# Editing a nanobody against an Actinomycetes histidine phosphatase family protein

The target is a histidine phosphatase family protein from Actinomycetes.

Target sequence: MRAERRIHLLRHAMPVPDPTSSPSDWPLSSSGRFAAAAQRDRVPDVDRVLSSQEIKAVETARLATGREPHCDPRFGEVIRPGEPYDDDVRARRRAWVQSLPDTRHHGWETLEEAARRFGDAVQEHPDEDLLIATHGMVMTAWLAGIGALRQGRSAADYWDALPFPSLVTIRISADPRIIPSLTPTLPRSLER

Starting nanobody, numbered sequentially: QVQLQESGGGLVQAGGSLRLSCAASGRTSSINAMAWFRQTPGKEREFVAAIFVSTGITLYADSVKGRLTISRGNAKNTVSLQMNVLKPDDTAVYYCAAVLRGGTSSDLYWGQGTQVTVSS

All structures and binding effects here are computed predictions, not experimental measurements.

## Asparagine 32 to leucine, glycine 103 to tyrosine

Suppose we make these swaps in the nanobody's CDR1 and CDR3 binding loops. Is that an upgrade?

Result: No, a large predicted downgrade. Both original residues only graze the target near its Ala38. The mutant cannot be placed confidently, so contacts do not explain the loss. The starting design remains the running best.

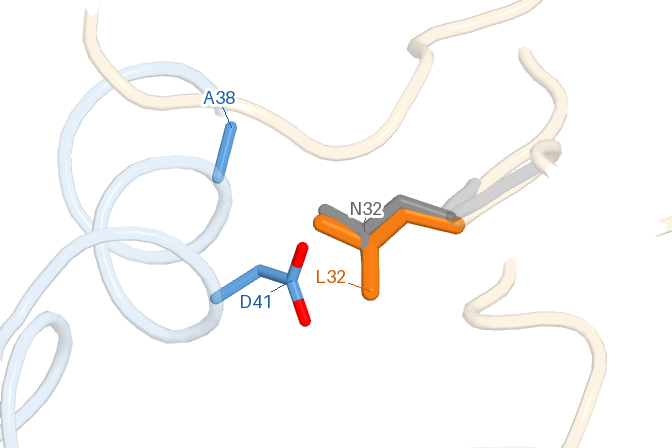
Asparagine 32 (gray) to leucine (orange), overlaid on the earlier pose, with target Ala38 and Asp41 (blue). Only one of the repeated predictions is pictured each time, with dashes for its possible hydrogen bonds; the text goes by what most predictions agree on, which may be fewer bonds.

## Valine 99 to leucine, glycine 103 to glutamine

If we introduce these CDR3 edits, should we expect improvement?

Result: Yes, improvement is expected. Val99 rests against target Phe34, whereas the longer Leu99 meets target Ala38, whose methyl group plausibly suits a nonpolar partner. Position 103 still only brushes target Ala38 and Arg42. Neither edit is tested alone, and both carry forward.

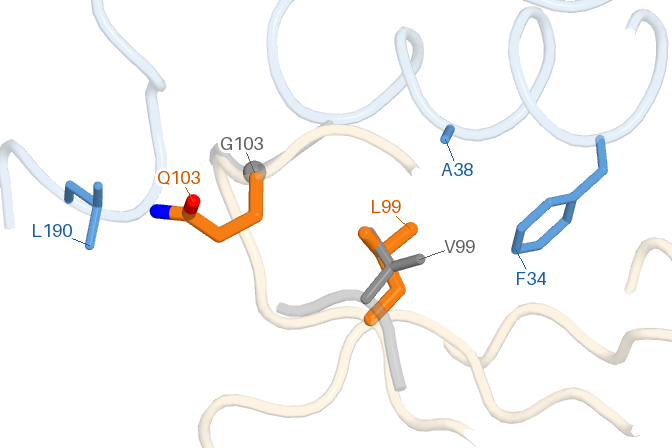
Valine 99 to leucine and glycine 103 to glutamine, with target Phe34, Ala38 and Leu190.

## Asparagine 32 to tyrosine, threonine 55 to aspartate

Would you estimate that this CDR1 and CDR2 pair improves, impairs or maintains binding?

Result: It likely improves binding. Two glancing contacts become substantial: Tyr32 lies against target Arg40 and Asp41, and negatively charged Asp55 forms a salt bridge with that arginine. Binder Arg101 also gains a bridge to target Asp41. Added packing and matched charges may both help, and both edits join the running best.

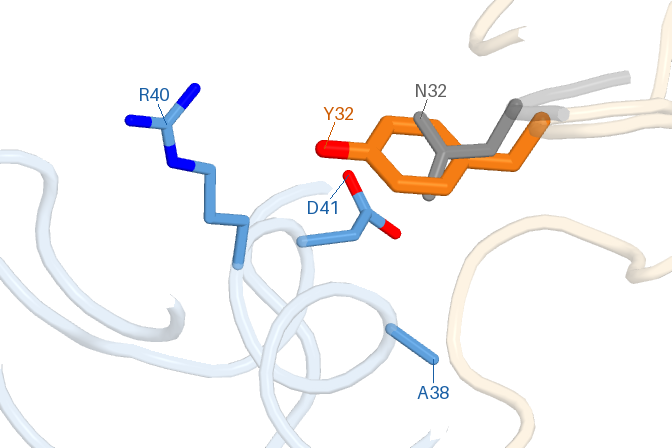
Asparagine 32 to tyrosine, with target Ala38, Arg40 and Asp41.

## Tyrosine 32 to tryptophan, leucine 108 to tyrosine

What are these larger CDR1 and CDR3 side chains likely to do to binding?

Result: They likely diminish it greatly. In the running best, Tyr32 contacts target Arg40 and Asp41, and Leu108 contacts target Phe34. Extra bulk could crowd either spot, but there is no reliable pose to check. Neither edit stays.

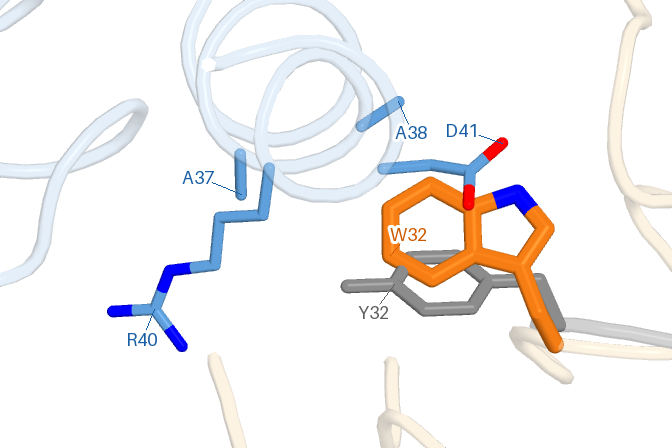
Tyrosine 32 to tryptophan, with target Ala37, Ala38, Arg40 and Asp41.

## Leucine 59 to glutamate, glutamine 103 to glutamate

Suppose we put these acids into CDR2 and CDR3. Is that an upgrade?

Result: No, a steep predicted downgrade, and both are dropped. Position 59 trades packing against target Phe34 for a salt bridge with target Arg33, while position 103 remains peripheral. The new charge pair may be poor compensation for lost hydrophobic contact.

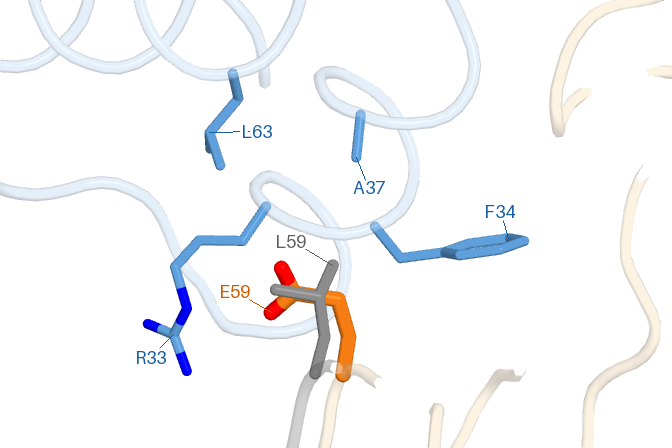
Leucine 59 to glutamate, with target Arg33, Phe34, Ala37 and Leu63.

## Alanine 35 to methionine, threonine 104 to tyrosine

If we enlarge these CDR1 and CDR3 residues, should the binder improve?

Result: No, expect a sharp decline. Binder Ala35 sits against target Phe34, and Thr104 against target Arg42. Either site may lack room for more, though the mutant's placement is too uncertain to tell. The running best stands.

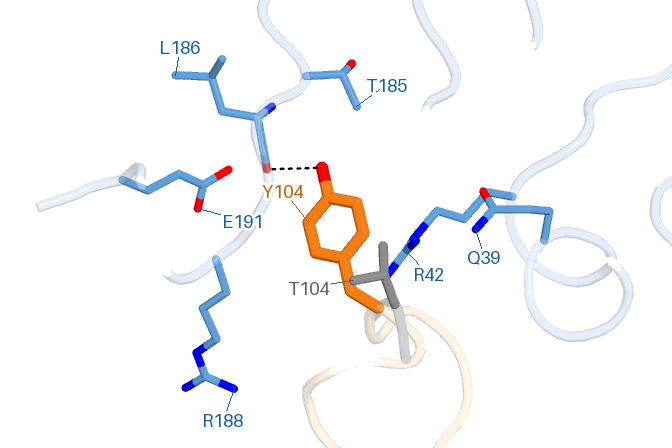
Threonine 104 to tyrosine, with target Gln39, Arg42, Thr185, Leu186, Arg188 and Glu191.

## Tyrosine 32 to arginine, leucine 99 to isoleucine

Do these CDR1 and CDR3 edits improve, impair or maintain binding?

Result: They likely impair it severely, and neither is kept. No dependable pose emerges. Arginine might repel target Arg40, which Tyr32 lies against, or isoleucine's earlier branch might spoil the fit Leu99 has with target Ala38.

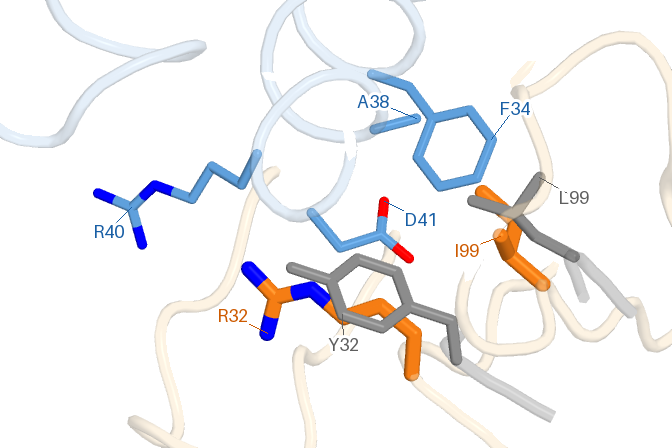
Tyrosine 32 to arginine and leucine 99 to isoleucine, with target Phe34, Ala38, Arg40 and Asp41.

## Phenylalanine 52 to tyrosine, arginine 101 to threonine

What is this CDR2 and CDR3 pair likely to do?

Result: It likely weakens binding considerably, and is discarded. Tyr52 keeps the packing against target Phe34 and Ala37 and adds a hydrogen bond to Phe34's backbone. However, Thr101 loses arginine's packing and salt bridge with target Asp41, and binder Thr104 stops packing against target Arg42. These losses plausibly outweigh the new bond.

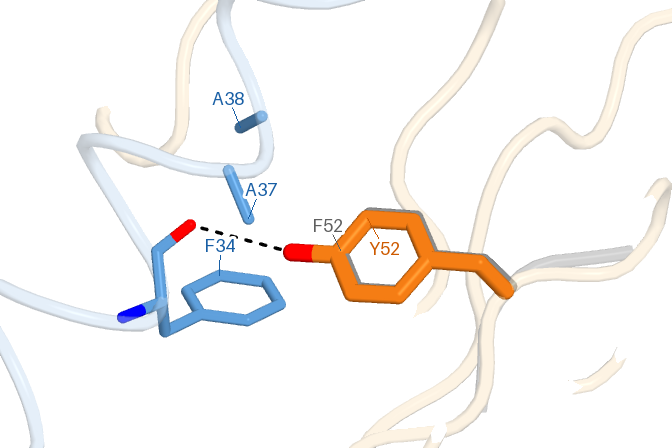
Phenylalanine 52 to tyrosine, with target Phe34, Ala37 and Ala38.

## Tyrosine 32 to lysine, isoleucine 57 to threonine

Suppose CDR1 and CDR2 take these swaps. Is that an upgrade?

Result: No, the prediction is more of a wash. Lys32 forms a salt bridge with target Asp41 and a hydrogen bond to target Ala38's backbone, but binder Arg101 loses its hold on Asp41. Both edited positions also lose contact with target Arg40. Gains and losses seem to cancel, and the running best is unchanged.

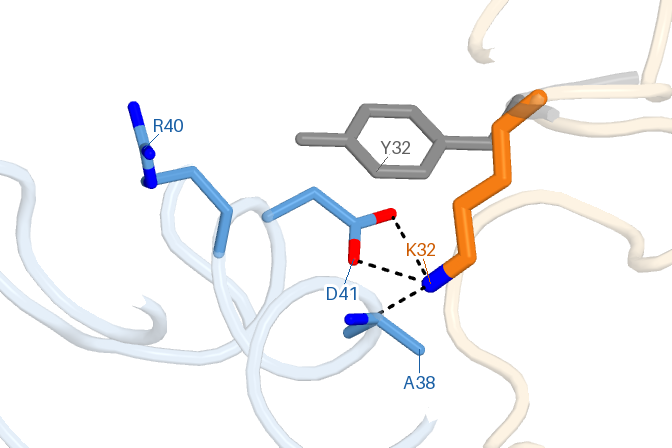
Tyrosine 32 to lysine, with target Ala38, Arg40 and Asp41.

## Leucine 59 to arginine, leucine 99 to asparagine

If these CDR2 and CDR3 positions turn polar, should we expect improvement?

Result: No, expect a large decline. The leucines cover target Phe34 and Ala38, nonpolar surfaces that probably suit polar replacements poorly. The mutant has no trustworthy pose, and both leucines stay.

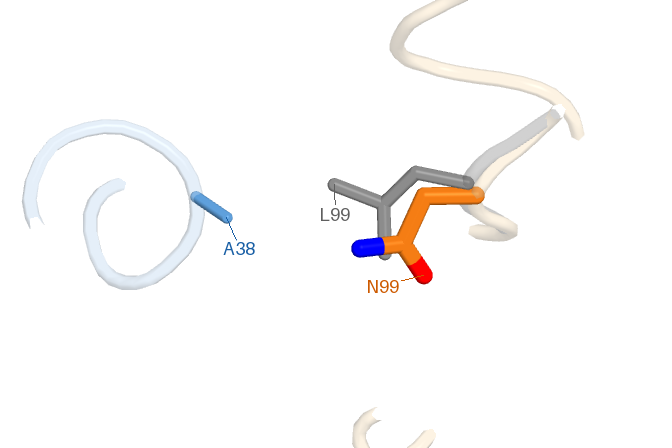
Leucine 99 to asparagine, overlaid on the earlier pose, with target Ala38.

## Tyrosine 32 to aspartate, leucine 59 to alanine

Do these smaller CDR1 and CDR2 residues improve, impair or maintain binding?

Result: They likely impair it greatly, and are set aside. With the pose uncertain, we can only infer why: Asp32 might repel target Asp41, tyrosine's former partner, while Ala59 might fall short of target Phe34.

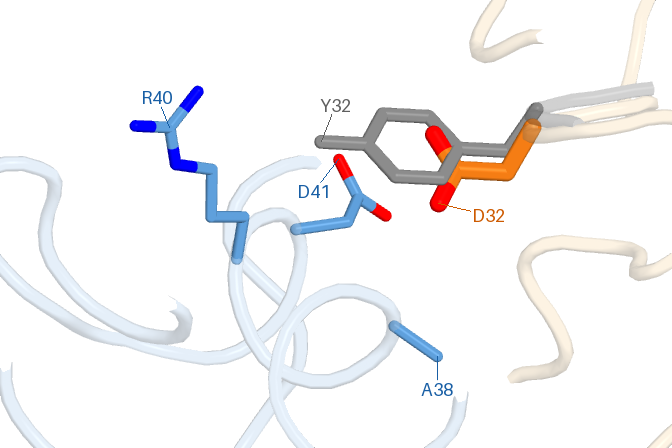
Tyrosine 32 to aspartate, overlaid on the earlier pose, with target Ala38, Arg40 and Asp41.

## Leucine 59 to valine, leucine 108 to glycine

What is trimming these CDR2 and CDR3 side chains likely to do?

Result: It likely diminishes binding sharply. Both leucines press against target Phe34, so shortening them could expose its ring, although no convincing pose shows this. Neither edit carries forward.

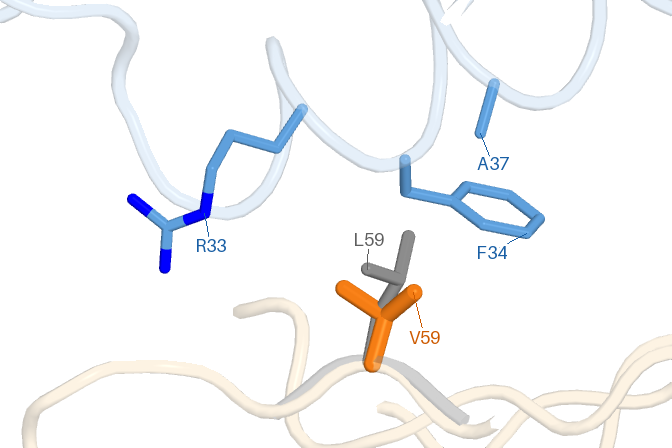
Leucine 59 to valine, overlaid on the earlier pose, with target Arg33, Phe34 and Ala37.

## Tyrosine 32 to phenylalanine, serine 105 to asparagine

Suppose we make these CDR1 and CDR3 swaps. Is that an upgrade?

Result: No, a predicted downgrade, so the running best holds. Phe32 keeps tyrosine's partners and adds target Ala38, while Asn105, like serine, contacts target Phe34 and Ala35. The cost may lie next door, where binder Thr104 loses its packing against target Arg42.

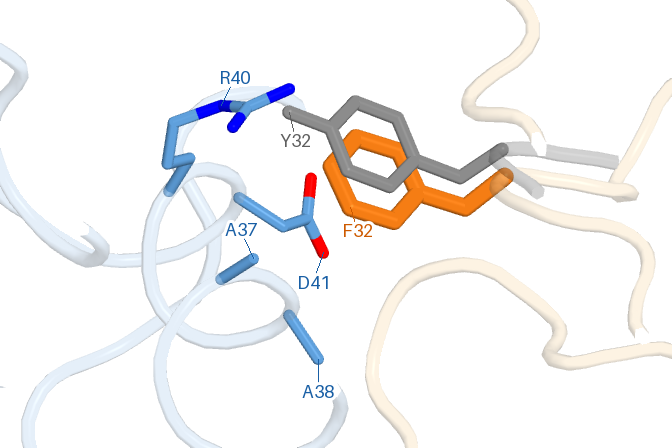
Tyrosine 32 to phenylalanine, with target Ala37, Ala38, Arg40 and Asp41.

## Alanine 50 to serine, glycine 102 to valine

If we introduce this CDR2 and CDR3 pair, should the binder improve?

Result: No, expect a major decline. Binder Ala50 touches target Phe34, and Gly102 makes a backbone hydrogen bond with target Asp41. A hydroxyl beside the ring or a stiffer loop could be responsible, but the mutant cannot be reliably positioned. Both edits are dropped.

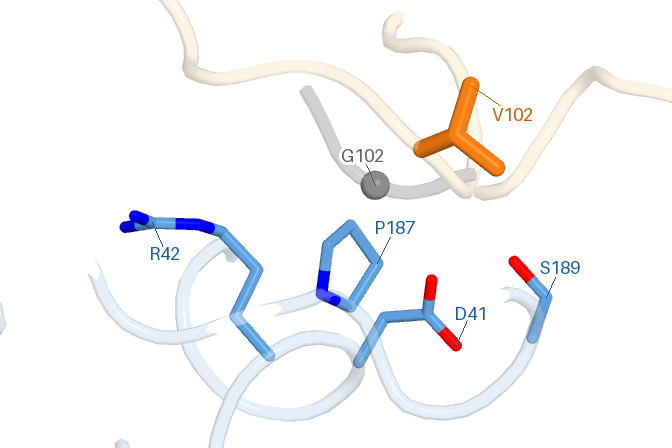
Glycine 102 to valine, overlaid on the earlier pose, with target Asp41, Arg42, Pro187 and Ser189.

## Tyrosine 32 to alanine, isoleucine 57 to leucine

Do these CDR1 and CDR2 edits improve, impair or maintain binding?

Result: They likely improve it, and both are kept. Leu57 settles against target Arg40, which isoleucine only skims. Ala32 gives up tyrosine's packing and merely grazes target Asp41, while binder Arg101 loses its salt bridge there. Leucine's fit along arginine's long side chain may outweigh these losses, though the edits' effects cannot be separated.

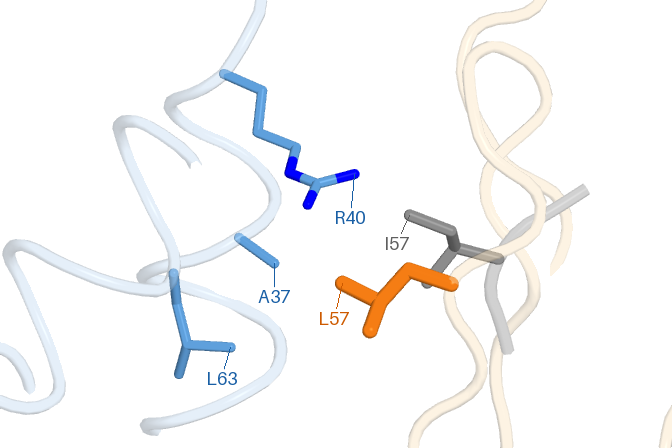
Isoleucine 57 to leucine, with target Ala37, Arg40 and Leu63.

## What this target wants

The overall best design carries Ala32, Asp55, Leu57, Leu99 and Gln103, and is predicted to bind far better than the start.

Final sequence: QVQLQESGGGLVQAGGSLRLSCAASGRTSSIAAMAWFRQTPGKEREFVAAIFVSDGLTLYADSVKGRLTISRGNAKNTVSLQMNVLKPDDTAVYYCAALLRGQTSSDLYWGQGTQVTVSS

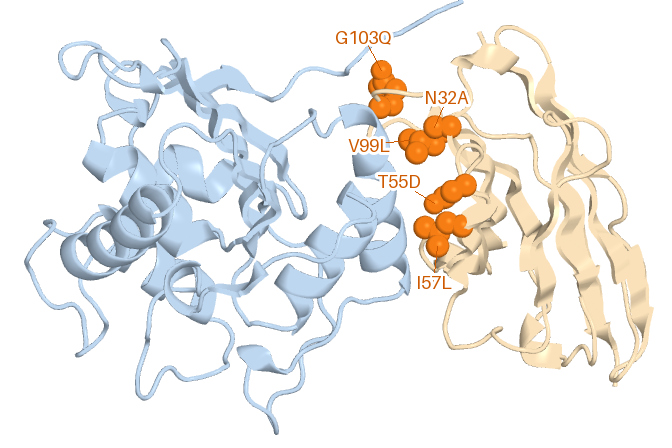
The final complex, with the target pale blue, the binder pale orange and changed side chains as orange spheres.

The predictions favor a mostly nonpolar pocket around the target's Phe34, which sits on a helix. The binder builds it from aromatic Phe37, Phe47 and Phe52, small Ala35, Ala50 and Ser105, and Leu59 and Leu108. Nearby, Leu99 covers target Ala38.

Around that core, they favor matched charges and close packing: binder Asp62 and the Tyr60 backbone at target Arg33, Asp55 and Leu57 at target Arg40, Arg101 at target Asp41, and Thr104 at target Arg42. Binder position 32 does not need a ring.

Because edits come in pairs, blame is tentative, but the predictions argue against shrinking, enlarging or adding polarity to the pocket's lining, and against buying a new salt bridge or hydrogen bond at the expense of existing packing.